# Editing a nanobody against a Pseudovibrio thioesterase

The target was a thioesterase superfamily protein from the bacterium Pseudovibrio. The binding site brought together a stretch near its N-terminus, an internal loop, and the C-terminal helix with its short tail.

Target sequence: MAVSKSDLEKYASVTTDKLRYCDADSQGHVNNAVFSTFLETGRTELFIHEKLNLFTKTSGFALANLNMDFLRPVFWPGEVQIYTGISKIGGSSLELHQLVIQNNEIAASAKTTMVQIDLTTNKAKKFTDDIRQELSNYLL

The binder was a 116-residue nanobody, numbered here sequentially rather than by an antibody scheme.

Starting sequence: QVQLQESGGGLVQAGGSLRLSCAASGNISGIRSMGWYRQAPGKEREFVAGINDSRTNYADSVKGRFTISRDNAKNTVYLQMNSLKPEDTAVYYCAAFQPRKNERYWGQGTQVTVSS

Co-folded model of the target and the binder:
């Protein structure tokens, strides 16, 4: 499951997360539940980045679906890198592909669906055509 | 640090065709997305067509008439413009985008004029 640097450079966001002692079991294996926290950190970095400043202060995103494959254990001590990229642009949703990597090996691969929400109505909010065209520059 | 050079603009009658070229040079590492924008006098610059690897995207106003393609060996992107209309008259700008660094580069533009 080694990945090339050129493949990883296609992802719009990369985040490093340092592992905590409490994240692991007695054998040093990071608990599976913690992987969802790694993915959330990655998504937060993508949506908080000023590079996606096409979104308004009244727009937010909600997690609608998370499908994750656990491919290799993650070991404490150390760190992981979380790669986050856009794989599909829907009407009001983004499908993301996320990788959790330790020591240049893919430990987890996830398909994440985020839905744009109007924060004043709490309902799904469609992307405008201009925003959809700008998001296309970030596609994997 | 990235240079984009457009060519192929000119004057053409309505219904005609033109082919624009944009050659990229300099520090082009990490550039995956390239495309074309246009700006008519007194209007905002608008998206026309883009290419990211093999995926293409078009503004609704040009779908079916314009085709974007890329020669990766030459770091050159092309815009084939068919069935041109007077409303296609604009300065056409080549753009390149580096998503990791959130950097966008522009060419100097090439004039396209479509007479009726």
């Amino acid at each position: 499951m080694a990945v090339s640097k050129s493949d990883l450079e296609k992802y719009a966001s990369v985040t490093t997360d340092k592992l905590r002692y409490c994240d692991a079991d007695s054998q040093g294996h990071v608990n599976n539940a913690v992987f969802s926290t790694f993915l959330e950190t990655g998504r937060t970095e993508l949506f908080i980045h000023e590079k996606l400043n096409l979104f308004t202060k009244t727009s937010g995103f909600a997690l609608a679906n998370l499908n994750m494959d656990f491919l290799r254990p993650v070991f404490w001590p150390g760190e992981v890198q979380i790669y986050t990229g856009i794989s599909k642009i829907g009407g009001s949703s983004l499908e993301l592909h996320q990788l959790v990597i330790q020591n240049n090996e893919i430990a987890a691969s996830a398909k994440t669906t985020m839905v744009q929400i109007d924060l004043t109505t709490n309902k799904a909010k469609k992307f405008t055509d201009d925003i959809r065209q700008e998001l296309s520059n970030y596609l994997l | 640090q990235v240079q984009l050079q457009e060519s192929g603009g000119g004057l053409v009658q309505a219904g005609g065709s033109l082919r624009l070229s944009c050659a990229a040079s300099g520090n082009i590492s990490g550039i995956r997305s390239m495309g074309w924008y246009r700006q008519a006098p007194g209007k905002e610059r608008e998206f026309v067509a883009g290419i990211n690897d093999s995926r293409t995207n078009y503004a609704d106003s040009v779908k079916g008439r314009f085709t974007i393609s890329r020669d990766n060996a030459k770091n050159t992107v092309y815009l084939q413009m068919n069935s041109l209309k007077p409303e296609d008259t604009a300065v056409y700008y080549c753009a390149a985008f580096q998503p990791r660094k959130n950097e966008r580069y522009w060419g100097q533009g090439t004039q396209v004029t479509v007479s009726s």

Each variant was built on the best design so far, called the reference, and compared with it. All structures and binding effects were computed, and only experiments could confirm them.

## N102H

Predicted affinity rose with N102H, in the binder's CDR3 loop. The asparagine had rested against target K51 and hydrogen-bonded to target Y138. Histidine kept both contacts and also packed against Y138, suggesting that its flat, polar ring suited the tyrosine better. Although binder P99 and R100 lost their backbone hydrogen bonds to K51, this variant became the reference.

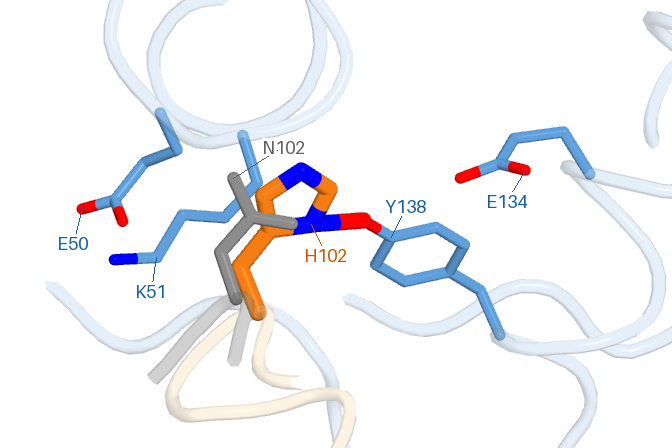
N102H, with the old side chain in gray, the new one in orange, and target E50, K51, E134 and Y138 in blue. Dashes in these pictures mark polar contacts in a single prediction; the text goes by what most predictions agree on, which may be fewer bonds.

## F97L

The CDR3 edit F97L weakened the modelled interaction and was dropped. Phenylalanine had lain against N137 and Y138 in the target's C-terminal helix. Leucine is also hydrophobic but lacks a broad aromatic face, which may have mattered here. The variant could not be placed reliably, so its contacts were unknown.

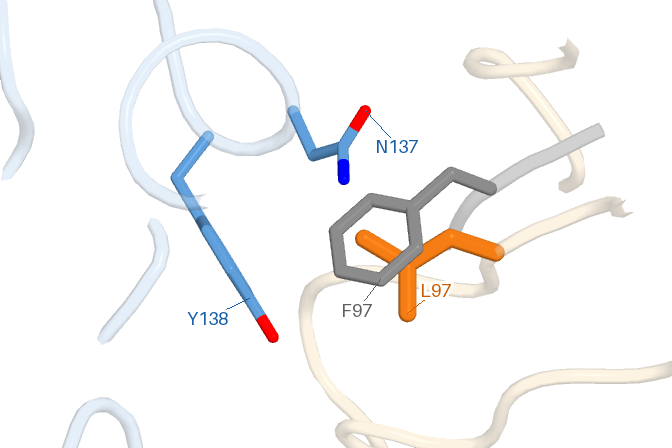
F97L beside target N137 and Y138.

## S33T/R55F/F97W/H102Q

With S33T/R55F/F97W/H102Q, spanning all three CDRs, predicted affinity fell sharply. In the reference, binder S33 hydrogen-bonded to target N137, binder R55 held the target's tail, and binder F97 and H102 both met target Y138. No dependable binding arrangement emerged after the edits, and the loss could not be assigned to any one of them. The reference stood.

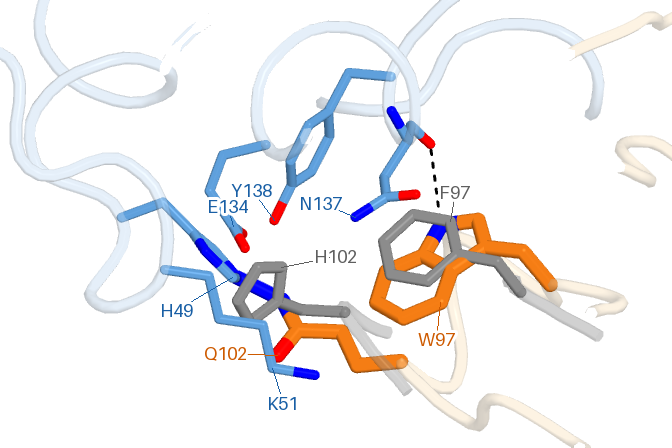
H102Q and F97W with target H49, K51, E134, N137 and Y138.

## R55D

Reversing a CDR2 charge with R55D lowered predicted affinity. Arginine had packed against target L139 and hydrogen-bonded to the backbone of target L140, whereas aspartate made no lasting contact. Binder N52 also traded its bond to the target backbone at L139 for one at S136. Aspartate is short and cannot donate a hydrogen bond to a backbone oxygen, which probably made it a poor partner for the tail. R55 was retained.

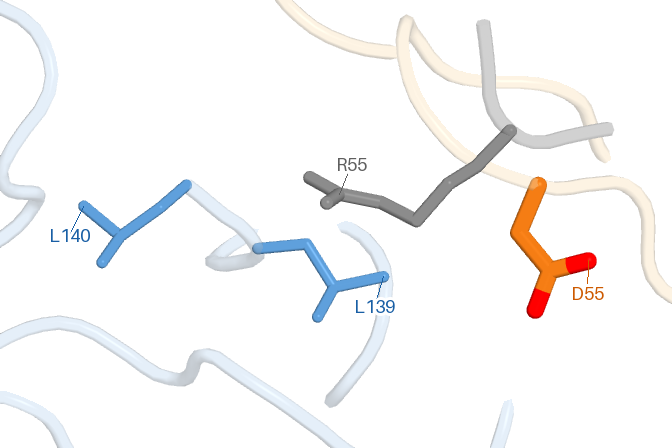
R55D next to target L139 and L140.

## D53N/P99L/H102Y/R104L

The modelled interaction got weaker with D53N/P99L/H102Y/R104L, and none of the edits was kept. Binder D53 in CDR2 had only grazed target L140, but the CDR3 residues were more involved. P99 had sat against target A12 and Y138, H102 had bonded to Y138, and R104 had formed a salt bridge with target E134. Leucine cannot make that bridge, though the variant's uncertain placement left the cause open.

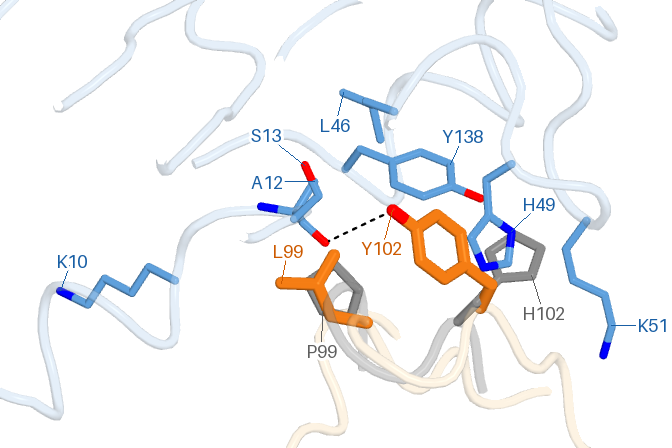
H102Y and P99L among target residues including A12, H49, K51 and Y138.

## D53Y/R55K/R100Y/H102Q

Predicted affinity fell with D53Y/R55K/R100Y/H102Q, leaving the reference unchanged. Binder R100 in CDR3 had hydrogen-bonded to the backbone of target L8 and Y11 while leaning on target V14. Arginine can donate hydrogen bonds in several directions, a role tyrosine would struggle to fill. However, the binder's contacts through R55 and H102 were also at stake, and there was no trustworthy structure to show what had survived.

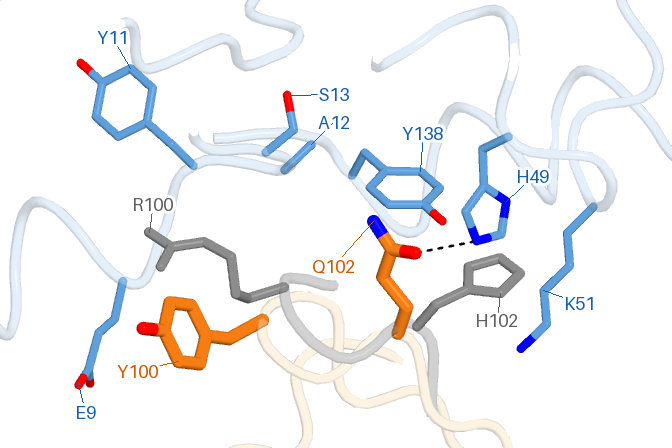
H102Q and R100Y with target residues including E9, Y11, K51 and Y138.

## R32N/D53S

R32N/D53S made the modelled interaction much stronger and became the reference. In CDR1, R32 had held its positive charge close to that of target K10. Neutral asparagine still packed against K10, and it bonded to the target backbone at N137 and L139 instead of L139 and L140. Binder position 53 stayed at the fringe of L140.

Elsewhere, binder S29 gained a hydrogen bond to target E9, and binder E103 gained a salt bridge with target K51. Binder R104 exchanged its bridge with target E134 for a hydrogen bond to target N137, while binder S33 lost its bond to N137. Relief of charge repulsion was a plausible reason for the gain, but the two edits were not tested separately on this reference.

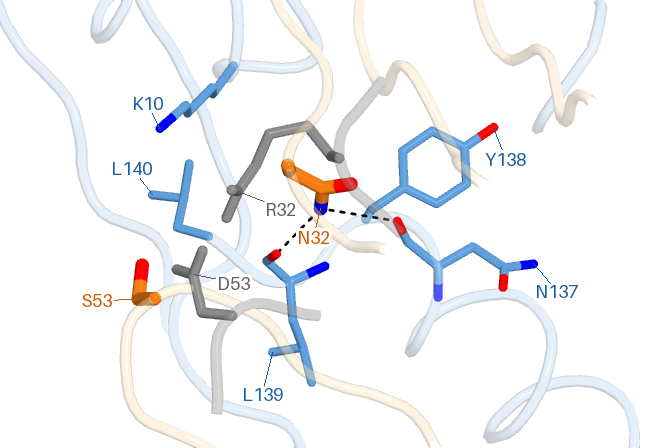
R32N and D53S with target K10, N137, Y138, L139 and L140.

## N32R/H102N

Restoring two starting residues with N32R/H102N caused a large drop in predicted affinity. Binder N32 had linked target K10 to the C-terminal backbone. Binder H102 by now hydrogen-bonded to target H49 and Y138 and packed against both, as well as K51. The variant had no well-defined position on the target and was discarded. It differed from the start only by D53S, which suggested that the serine alone could not sustain the earlier gains.

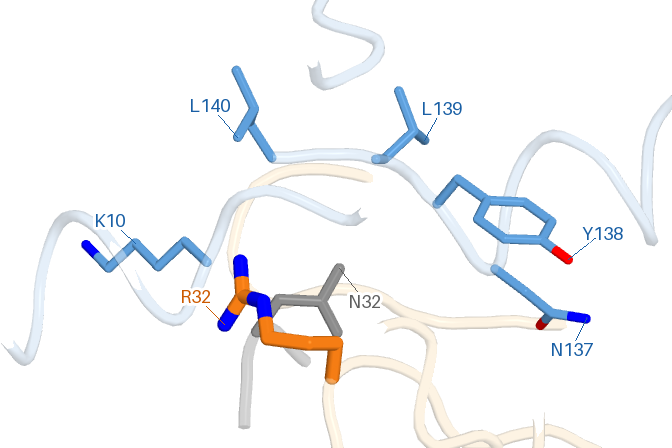
N32R near target K10, N137, Y138, L139 and L140.

## H102N/R104E

The CDR3 pair H102N/R104E greatly weakened the modelled interaction and was set aside. It removed the histidine ring from among target H49, K51 and Y138, along with the arginine that bonded to target N137. A glutamate might also have been repelled by target E134, the arginine's earlier partner, but the predicted complex was too uncertain to show this.

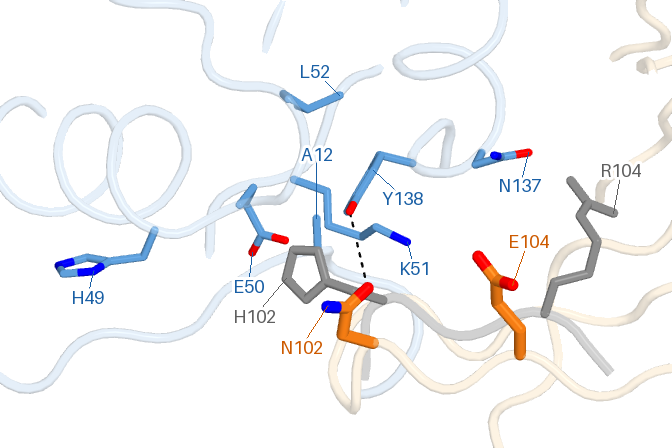
H102N and R104E with target residues including H49, K51, N137 and Y138.

## N57R

Predicted affinity was essentially unchanged by N57R in CDR2. Asparagine had made no steady contact, and the longer arginine reached target Q133 with a hydrogen bond. Meanwhile, the salt bridge between binder E103 and target K51 disappeared. The gain and loss may have cancelled, and the reference stayed as it was.

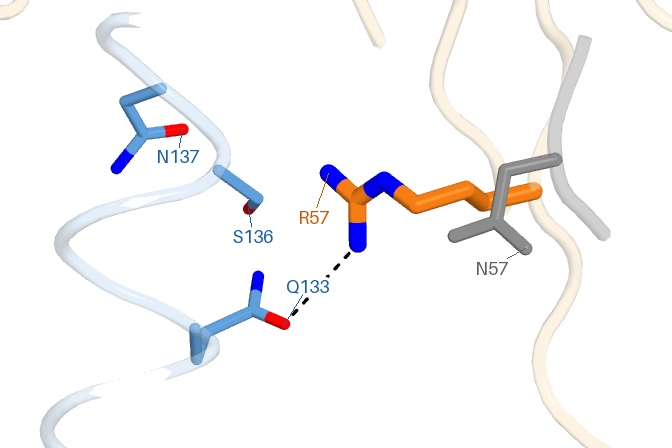
N57R alongside target Q133, S136 and N137.

## G30A

G30A in CDR1 left the modelled interaction about as strong as before. Glycine had skimmed target S6, E9 and K10, and alanine's methyl group settled against E9. So small a contact apparently added little, and the edit was not carried forward.

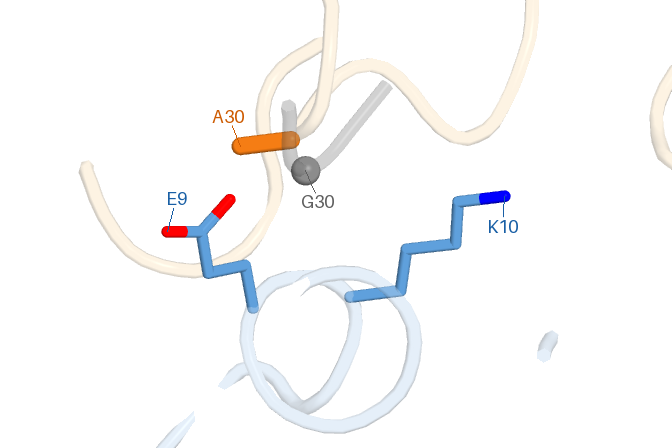
G30A beside target E9 and K10.

## F97W

Enlarging the CDR3 ring with F97W reduced predicted affinity. Tryptophan preserved the packing against target N137 and Y138 and added a hydrogen bond to the N137 backbone. However, binder N32 lost its packing against target K10, and binder N52 lost its bond to the backbone of target L139. The bulkier ring may have disturbed its neighbours by more than the new bond was worth, and phenylalanine stayed.

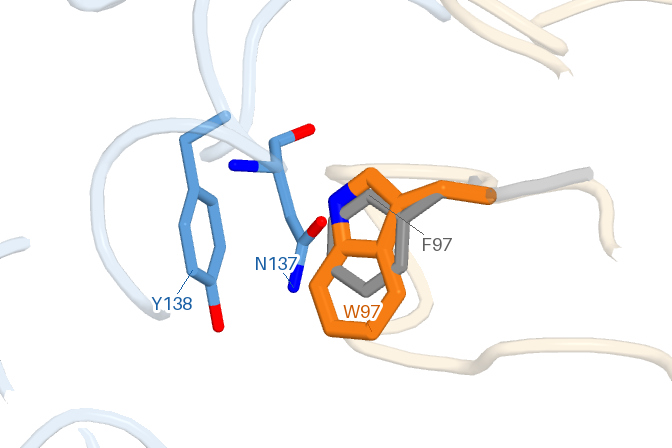
F97W with target N137 and Y138.

## R100S

Predicted affinity fell steeply with R100S in CDR3. Arginine had bonded to the backbone of target L8 and Y11 and lain against target E9, V14 and Y83. Serine managed only a hydrogen bond to the E9 backbone. As a lone edit, this gave direct evidence for the importance of R100, probably because it combined reach with a tip rich in hydrogen-bond donors. The reference kept it.

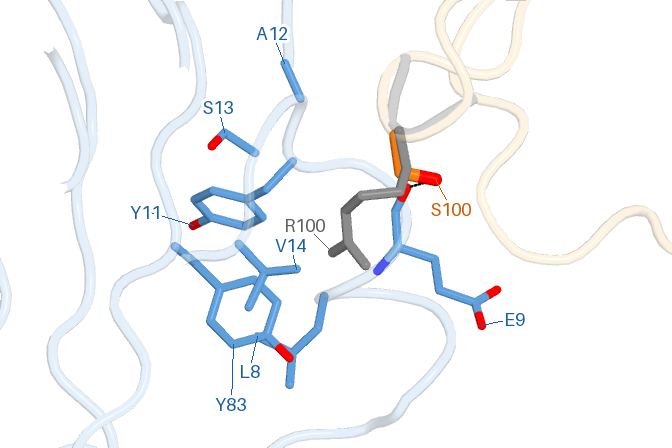
R100S among target residues including L8, E9, Y11, V14 and Y83.

## I31D/E103D

The modelled interaction became far weaker with I31D/E103D, which was not adopted. Binder I31 in CDR1 had only brushed target K10, while E103 in CDR3 had paired with target K51. The shorter acid may have fallen short of K51, or a charge replacing isoleucine may have unsettled CDR1. Without a reliable bound structure, neither idea could be checked.

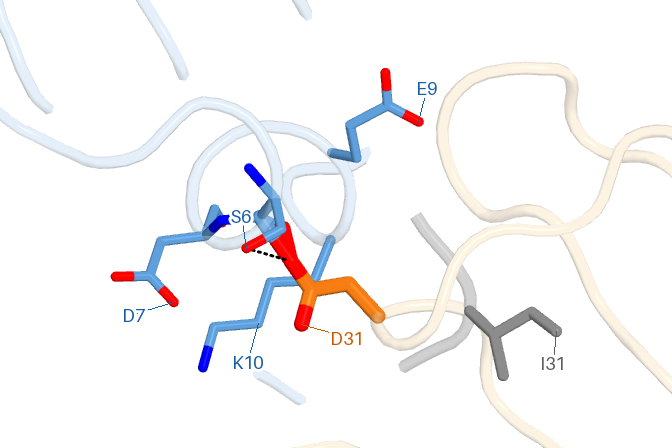
I31D near target S6, D7, E9 and K10.

## S29N/N52R/F97Y/R104K

S29N/N52R/F97Y/R104K cut predicted affinity substantially, so the reference held. Binder positions 29 and 104 lost their hydrogen bonds to target E9 and N137, respectively, keeping only glancing contact. In CDR2, N52 had bonded to the backbone of target L139 and L140. Arginine packed against both but bonded only to L140.

Binder Y97 kept the ring's packing and added a hydrogen bond to target Y138, and the backbone of binder H102 gained one to target K51. The lost bonds may have mattered more than the new ones, though no single edit could be blamed.

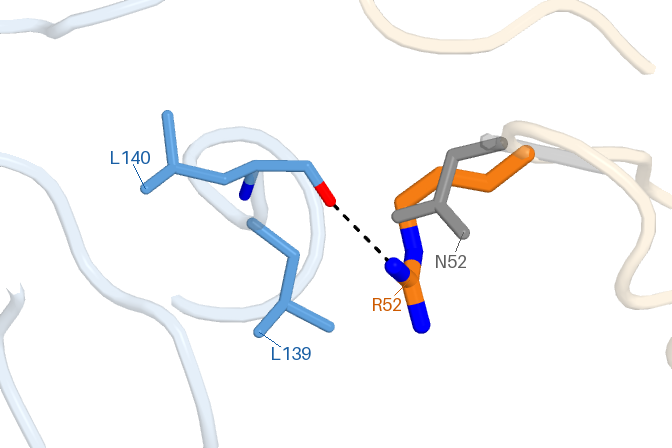
N52R next to target L139 and L140.

## S54G/N57R/Q98R/K101S

With S54G/N57R/Q98R/K101S, predicted affinity rose, and the variant became the reference. In CDR2, the previously unengaged position 57 now rested against target S136, and binder N52 gained a hydrogen bond to that residue's backbone. Binder positions 54 and 98 had no stable contact before or after, and position 101 remained at the edge of target K51.

N57R alone had made little difference, so the gain probably depended on at least one accompanying edit. A change in loop shape was possible, but the contacts did not settle the explanation.

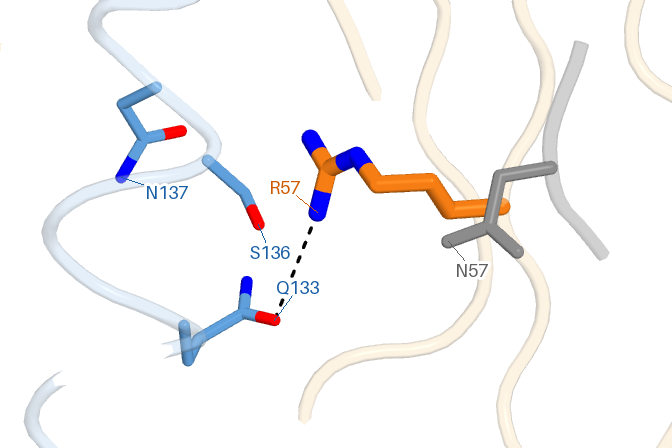
N57R with target Q133, S136 and N137.

## R32N/D53S/S54G/N57R/Q98R/K101S/N102H

The best design overall carried R32N/D53S/S54G/N57R/Q98R/K101S/N102H. Its modelled interaction was far stronger than that of the starting nanobody, and its interface was predicted with moderate confidence.

Final sequence: QVQLQESGGGLVQAGGSLRLSCAASGNISGINSMGWYRQAPGKEREFVAGINSGRTRYADSVKGRFTISRDNAKNTVYLQMNSLKPEDTAVYYCAAFRPRSHERYWGQGTQVTVSS

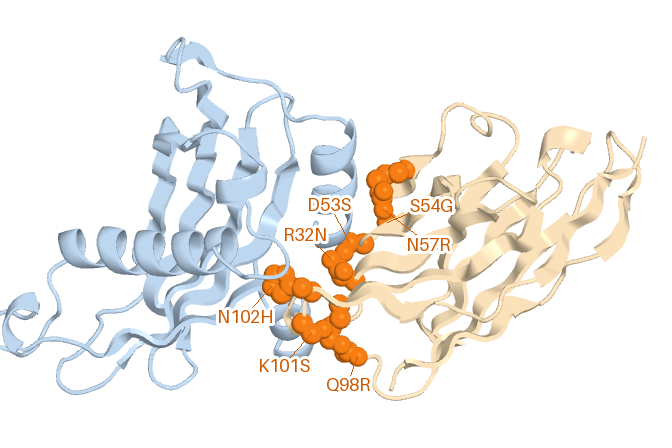
The whole final complex, with the target in pale blue, the binder in pale orange, and side chains that differ from the start as orange spheres.

## What this target wanted from a binder

The predictions favored a binder that hydrogen-bonded to the backbone near both ends of the target chain and packed around target Y138. In CDR3, that meant a long hydrogen-bond donor, arginine, at position 100 to reach target L8 and Y11. It also meant histidine at 102 among target H49, K51 and Y138, with binder P99 adding packing nearby. At binder position 97, phenylalanine did better than either the smaller leucine or the larger tryptophan.

Along the target's C-terminal backbone, the favored designs used binder N32, N52 and R55, all able to donate hydrogen bonds. A neutral side chain at binder position 32 appeared preferable beside target K10, although that evidence came from paired edits.

The predictions argued against aspartate at binder position 55, a short side chain at 100, and replacing several established contact residues at once. An extra contact at the rim, as with G30A or N57R alone, was not enough to raise predicted affinity.